The target is the tRNA-splicing endonuclease of Methanothermobacter thermautotrophicus, an enzyme that cuts introns out of precursor tRNAs. The site spans several strands and neighbouring helices and loops, with a mix of aromatic, aliphatic and charged side chains.

Target sequence: MRVEGQLGDEVVTIKATSIARRLHGKSHYGKMYEDRLQLSLIEAAYLMERGKLKLMKDDDEVSPEEFISLLGERGLYSKYLVYRDLRNRGYIVKTGFKYGAEFRLYERGGAPGRTHSAYLVRVISENDTIHALDFSSYVRVAHGVNKKLLMAFLDDEEDITYYLVDWIRP

Starting binder, a 120-residue nanobody: EVQLVESGGGVVQPGRSLRLSCAASGFTISDYFMHWVRQAPGKGLEWIGNIKPSGHTFYNPSLKSLVTISRDDSTNTLYLQMNSLRAEDTAIYYCARLKEVGWFLHIDYWGKGTLVTVSS

Computed backbone of the complex, before any changes:
Amino acid sequence: MRVEGQLGDEVVTIKATSIARRLHGKSHYGKMYEDRLQLSLIEAAYLMERGKLKLMKDDDEVSPEEFISLLGERGLYSKYLVYRDLRNRGYIVKTGFKYGAEFRLYERGGAPGRTHSAYLVRVISENDTIHALDFSSYVRVAHGVNKKLLMAFLDDEEDITYYLVDWIRP
Amino acid sequence: EVQLVESGGGVVQPGRSLRLSCAASGFTISDYFMHWVRQAPGKGLEWIGNIKPSGHTFYNPSLKSLVTISRDDSTNTLYLQMNSLRAEDTAIYYCARLKEVGWFLHIDYWGKGTLVTVSS
């Protein structure tokens, strides 16, 4: 059973049906408003891959191939790969934007409204153009909000290696 | 007993190159992910890069064109080659071993560090 989503400039919007409310309420995708469920492009790509979302731009269907190309143009493809891997591992994954991170991650069995997220996730790719001058600054931000730092290293072969960074050598 | 001992630091002029060594004992270096990390005076720790058991490397994008990590399995030694050194490269340089815990990697051993001072 596929819901239909409308592609905007930076988000995908789904009408607030019972299916959309379950996507948000059970699996914690997106942000639920009175009249709509709003997904990030990354969340939308994941739901398309799982066969749960049909994506439209106005009256035209957007193919998975077209949408992945759009993610690439927006510099989102490496982040999508990490998002997909974490979701496939059974974790609830939410935006980490307020903390300057790509994602925040809940422990298994945790969820928004029941527990706090446990990790901030930073994505480092060989194709990344963002300069990271101070590894400890990422750790310090995570510690400042009582979370652990998870570094996701994505190589050119699309392999992801996760490094859980403890605060500083003793 | 696991030990990591860095060497090769010292005073070097800007624009020069320097190779640091990290001698490992008590384990086989090619069985682990290994990191190079540095700490400039008054600054936090900065990740430089790693080398996988496979020999593949991954670098901090901001340093990628300036550094090369390599490993000599016959001598159980990790290397950091640094080129075109600048004053901001003045730091204590550490090697570190990573241990796999579940599906994550953690640093479980640090070296003592070796000081590099880039100064005219």
């Amino acid at each position: 059973m596929r819901v239909e989503g409308q592609l905007g400039d930076e988000v995908v919007t789904i009408k607030a049906t019972s299916i959309a409310r379950r996507l948000h309420g059970k699996s914690h995708y997106g942000k639920m408003y009175e009249d709509r469920l709003q997904l990030s492009l990354i969340e939308a790509a994941y739901l398309m891959e799982r066969g749960k979302l049909k994506l439209m731009k106005d009256d035209d269907e957007v193919s998975p191939e077209e949408f992945i190309s759009l993610l690439g143009e927006r510099g989102l493809y490496s982040k999508y790969l990490v998002y997909r891997d974490l979701r496939n591992r059974g974790y609830i994954v939410k935006t980490g934007f307020k903390y300057g991170a790509e994602f925040r991650l809940y422990e298994r069995g945790g969820a928004p409204g029941r527990t706090h997220s446990a990790y901030l996730v930073r994505v480092i790719s060989e194709n990344d153009t963002i300069h990271a001058l101070d590894f400890s600054s990422y750790v310090r931000v995570a510690h400042g909000v009582n979370k652990k730092l998870l570094m996701a290293f994505l190589d050119d072969e699309e392999d992801i290696t996760y490094y859980l960074v403890d605060w500083i050598r003793p | 007993e696991v030990q990591l001992v860095e060497s090769g630091g010292g005073v070097v002029q800007p624009g020069r190159s320097l190779r640091l060594s990290c001698a490992a004992s008590g384990f086989t270096i090619s069985d682990y992910f290994m990191h190079w990390v540095r700490q400039a005076p008054g600054k936090g720790l900065e990740w430089i890069g790693n080398i996988k058991p496979s020999g593949h490397t991954f670098y901090n994008p901001s340093l990628k064109s300036l550094v090369t990590i390599s490993r000599d399995d016959s001598t159980n030694t990790l290397y950091l080659q640094m080129n075109s050194l600048r004053a901001e490269d003045t730091a204590i340089y550490y090697c570190a071993r990573l241990k796999e815990v579940g599906w994550f990697l953690h640093i479980d051993y640090w070296g003592k560090g070796t000081l590099v001072t880039v100064s005219s």

All structures and binding effects described here are computed predictions, not laboratory measurements. Numbering runs sequentially along each chain rather than by an antibody scheme. Every mutation is in the binder and is made on the baseline, the best design up to that point.

Problem: Rank F58W against the starting design. Which is predicted to bind more strongly?

Solution: The starting design is. Its F58, in CDR2, lies against target I124, S125, E126, F153 and L154. The tryptophan variant cannot be placed reliably on the target, perhaps because the larger ring does not fit there.

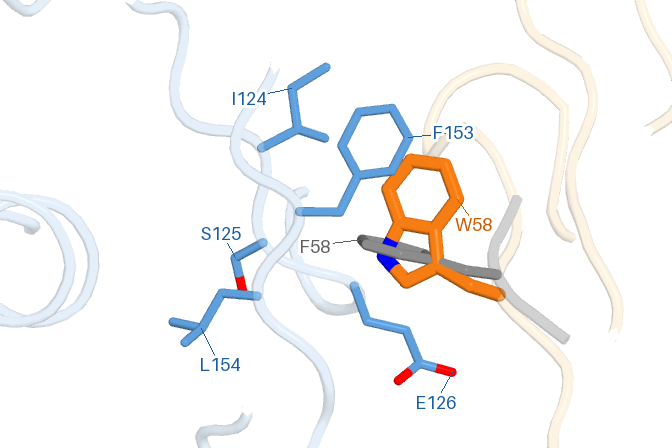
F58W, with the old side chain in gray, the new one in orange, and target I124, S125, E126, F153 and L154 in blue. The close-ups each come from a single predicted structure, whose polar contacts are dashed; the description keeps to bonds found in a majority of the models.

Problem: Is L105I expected to leave the nanobody worse at binding the target, or better?

Solution: Far worse, by prediction. Binder L105, in CDR3, touches target T161, and its backbone hydrogen-bonds to the backbone of target strand residues Y162 and L164. Isoleucine yields no trustworthy complex. Branching next to the backbone may disturb the local fit.

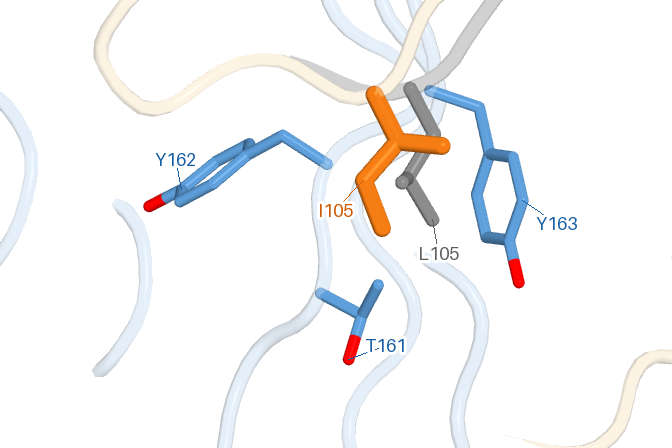
L105I, with target T161, Y162 and Y163.

Problem: Would swapping the baseline for L105Y improve the design?

Solution: No, it is a predicted setback. The binding arrangement is again uncertain, so there are no new contacts to compare with leucine's. A bulky aromatic ring may be hard to accommodate beside the target strand.

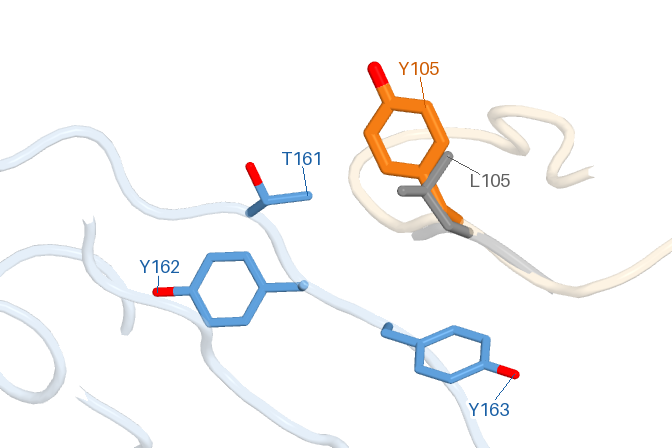
L105Y, with target T161, Y162 and Y163.

Problem: Is F33L/W103E predicted to strengthen or weaken binding?

Solution: Neither; predicted binding stays about the same, and the baseline stands. In CDR1, F33 rests on target T161, which leucine only grazes. In CDR3, W103 contacts target L86, R89, Y91 and Y162 and hydrogen-bonds to Y91, whereas glutamate forms salt bridges with target R89 and R108. Charge pairing may offset the lost packing, although the two mutations cannot be judged separately.

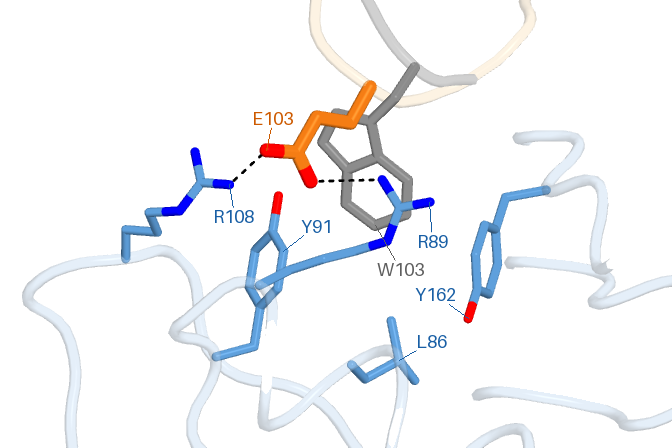
W103E, with target L86, R89, Y91, R108 and Y162.

Problem: Is H35W a gain or a loss for predicted binding?

Solution: It is a predicted gain and becomes the baseline. In CDR1, H35 reaches only target Y163. Tryptophan keeps that contact and adds target F135 and F153, suggesting that its broad, largely nonpolar ring fills this aromatic patch better.

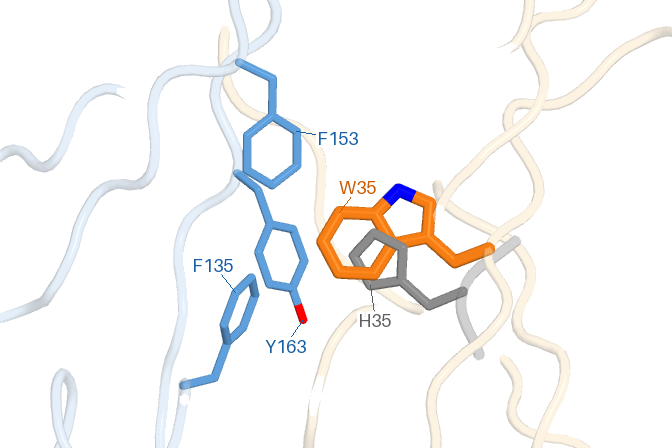
H35W, with target F135, F153 and Y163.

Problem: Rank F104I against the baseline. Which is predicted to bind more strongly?

Solution: Neither; they look equivalent, so F104 stays. This CDR3 phenylalanine touches target L150, Y162 and L164. Isoleucine gives up the tyrosine but keeps both leucines, which may be hydrophobic contact enough.

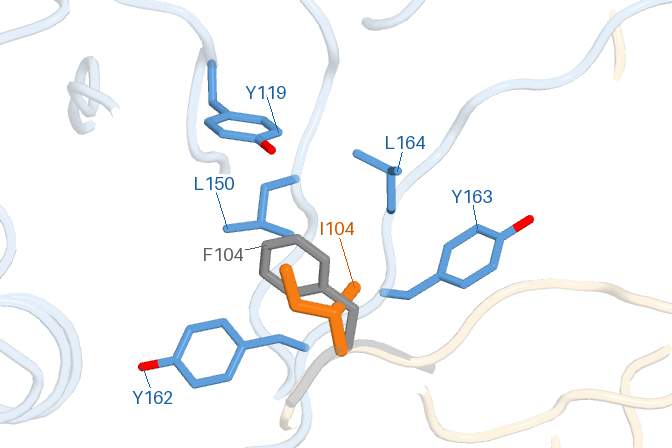
F104I, with target Y119, L150, Y162, Y163 and L164.

Problem: Does K52E/H56K give a worse predicted binder or a better one?

Solution: Predicted binding is far worse. In the baseline's CDR2, K52 forms a salt bridge with target D155, while H56 just brushes target E126, D155 and D156. The variant has no dependable placement. Glutamate at 52 would plausibly turn attraction into repulsion, but this trial alone cannot assign the loss to either mutation.

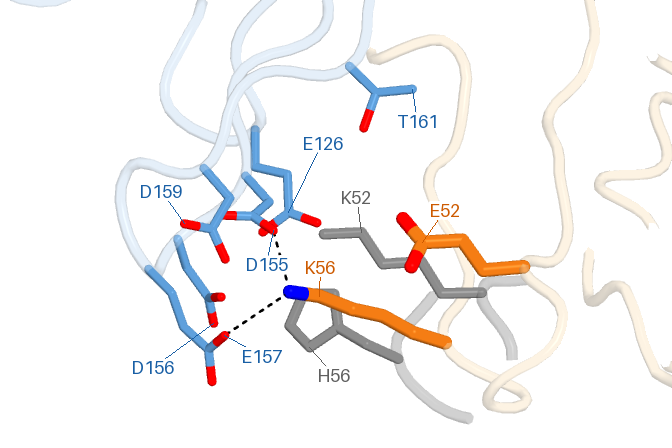
K52E/H56K, with target E126, D155, D156, E157, D159 and T161.

Problem: Would swapping the baseline for H56K/L98F improve the design?

Solution: Yes, it is a predicted improvement, and both mutations join H35W in the baseline. Where binder H56 makes only glancing contact, lysine forms salt bridges with target D155, D156 and E157. In CDR3, F98 lies against target Y163, as leucine does. The new charge pairs are an appealing explanation, but the aromatic ring could also contribute, and neither mutation is tested alone. Since H56K is accepted here, K52E is the likelier cause of the previous loss.

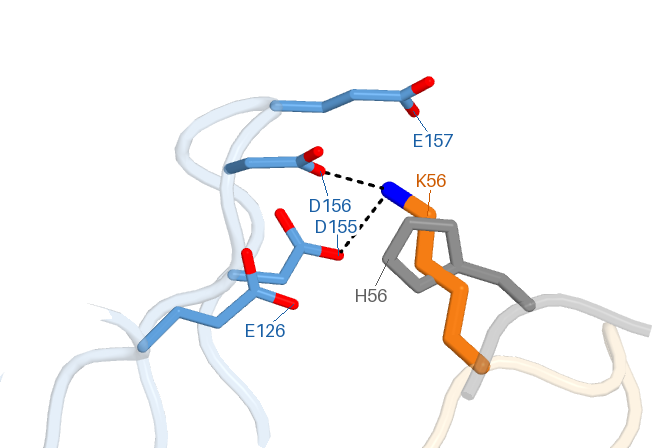
H56K, with target E126, D155, D156 and E157.

Problem: Is F33H predicted to strengthen or weaken binding?

Solution: Neither; the prediction is about level, and F33 stays. Phenylalanine now touches target T161 and Y163. Histidine loses the former but keeps the latter and hydrogen-bonds to it. Binder K56 also trades its salt bridges to target D155 and E157 for one to E126. These exchanges seem to cancel.

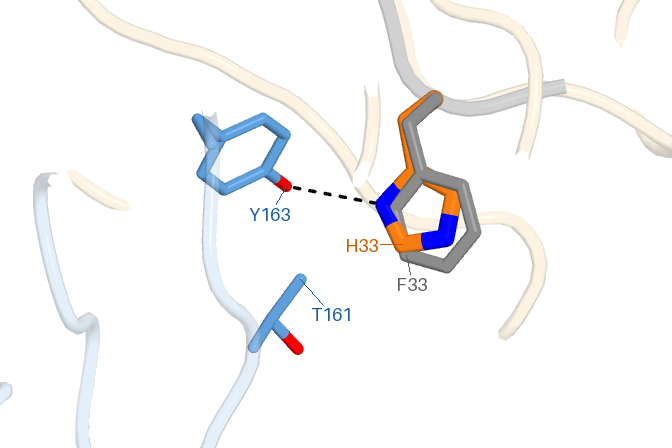
F33H, with target T161 and Y163.

Problem: Is K52R a gain or a loss for modelled binding?

Solution: It is computed to be a wash, so K52 stays. Arginine keeps the salt bridge to target D155 but loses lysine's hydrogen bond to target T161. The positive charge appears to matter more than which side chain carries it.

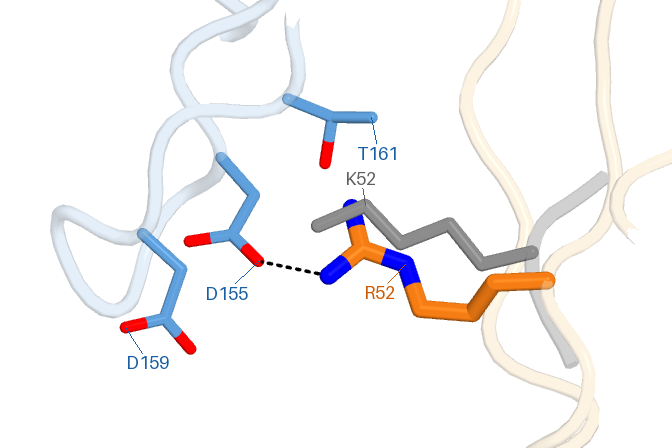
K52R, with target D155, D159 and T161.

Problem: Rank F104I against the baseline, which now carries H35W/H56K/L98F. Which is predicted to bind more strongly?

Solution: The variant is, and it becomes the baseline. As before, isoleucine keeps target L150 and L164 and loses Y162. This time binder W35 gains contact with target V165, and binder L105 with target T161. The smaller side chain may let the altered interface settle more closely, though its own contacts do not explain the different outcome. A mutation that is neutral in one background can help in another.

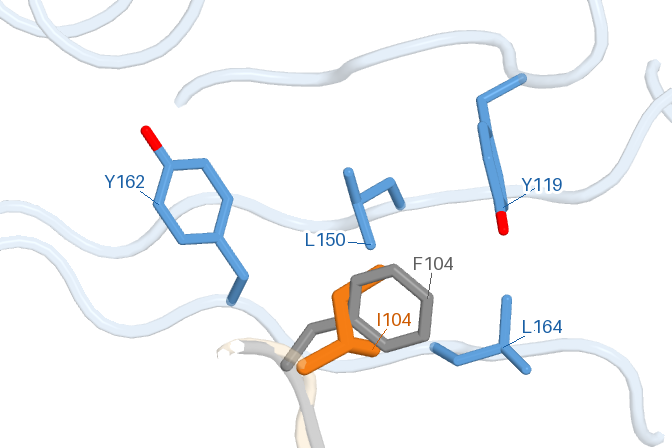
F104I, with target Y119, L150, Y162 and L164.

Problem: With W35H, is the nanobody expected to be worse at binding the target, or better?

Solution: Far worse, as modelled. Binder W35 now spans target F135, F153, Y163, V165 and W167. Histidine retains only Y163, and a new hydrogen bond to it apparently cannot replace so much nonpolar contact. This agrees with the H35W trial.

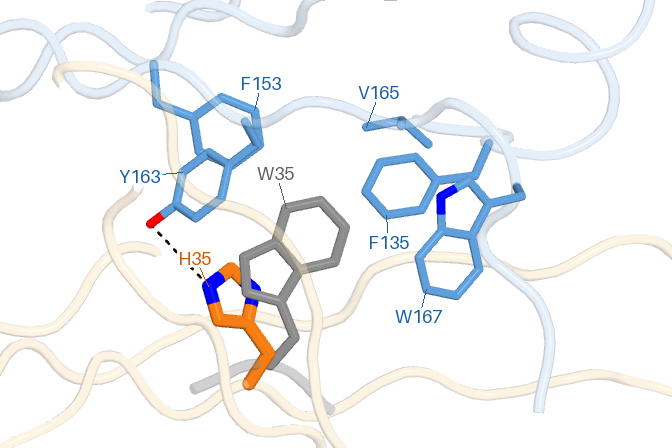
W35H, with target F135, F153, Y163, V165 and W167.

Problem: Would swapping the baseline for L105D improve the design?

Solution: No, it is a large predicted setback. Aspartate keeps the backbone hydrogen bonds to target Y162 and L164 and still touches Y163, but loses T161. Binder W35 also loses target F153 and W167. A likely cost is stripping water from a charged group that gains no salt bridge in return.

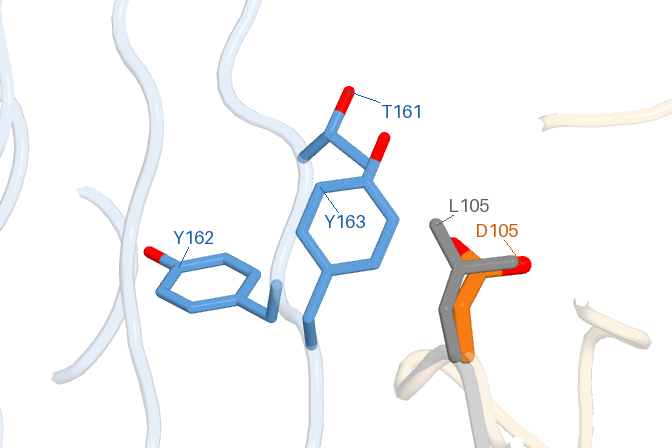
L105D, with target T161, Y162 and Y163.

Problem: Is F58Y/L105F predicted to strengthen or weaken binding?

Solution: It is predicted to weaken it greatly. Binder Y58 keeps phenylalanine's contacts with target E126, F153, L154 and D155 and adds hydrogen bonding to D155. Binder F105 keeps leucine's contacts, so neither position's contacts explain the drop. Elsewhere, binder W35 loses target F135 and V165, hinting that added bulk shifts the interface. Either mutation, or both, could be responsible.

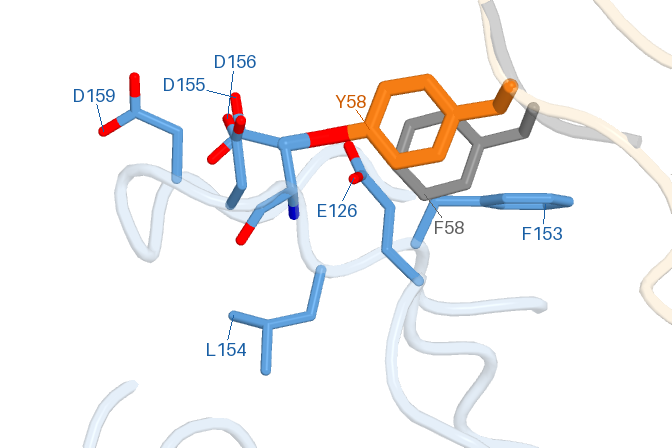
F58Y, with target E126, F153, L154, D155, D156 and D159.

Problem: Is L105R a gain or a loss for computed binding?

Solution: It is a predicted loss, so L105 stays. Like leucine, arginine touches target T161 and Y163 and preserves the backbone pairing. However, binder W35 loses target F135 and V165, and binder F58 loses target E126. Taken together, the variants at 105 suggest that both leucine's shape and its nonpolar character suit this spot.

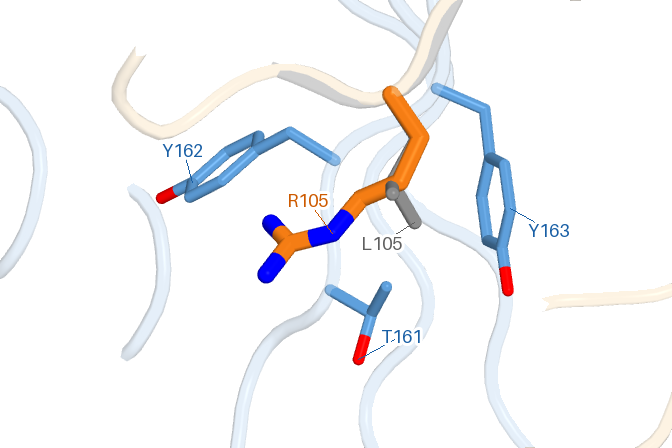
L105R, with target T161, Y162 and Y163.

The best design overall is H35W/H56K/L98F/F104I. It is predicted to bind far better than the start, with a confidently modelled interface.

Final sequence: EVQLVESGGGVVQPGRSLRLSCAASGFTISDYFMWWVRQAPGKGLEWIGNIKPSGKTFYNPSLKSLVTISRDDSTNTLYLQMNSLRAEDTAIYYCARFKEVGWILHIDYWGKGTLVTVSS

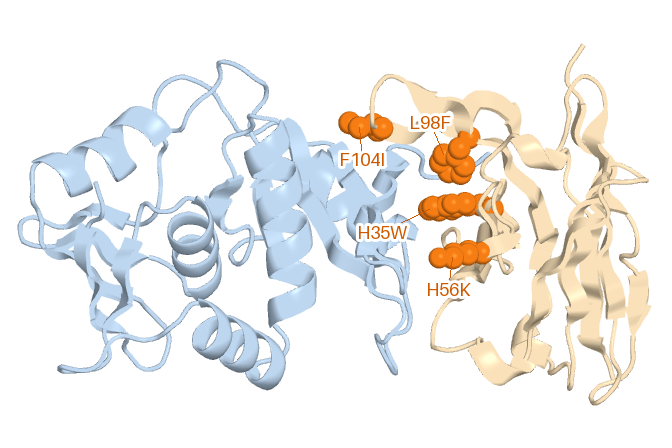
The whole final complex, with the target in pale blue, the binder in pale orange, and the side chains that differ from the start as orange spheres.

Against this target, the predictions favor a broad hydrophobic core with positive charge at its edge. The clearest preferences are tryptophan at binder position 35, covering the aromatic patch around target F135, F153 and Y163, and leucine at binder 105, where CDR3 pairs with the target strand. In CDR2, they favor lysine or arginine at 52, facing target D155, and phenylalanine at 58. Lysine at binder 56, beside the target's acidic D155 to E157, is favored jointly with phenylalanine at binder 98. Isoleucine at binder 104 suits target L150 and L164 once that pair is present.

Binder positions 33 and 103 appear more tolerant, at least where polar contacts replace packing. Framework residues L45, W47 and W110 extend the modelled hydrophobic surface but are untested. The predictions argue against histidine at binder 35, any of the tested replacements for L105, tryptophan at 58 and, probably, a negative charge at 52. They also caution that an extra hydrogen bond need not pay for lost packing in the core.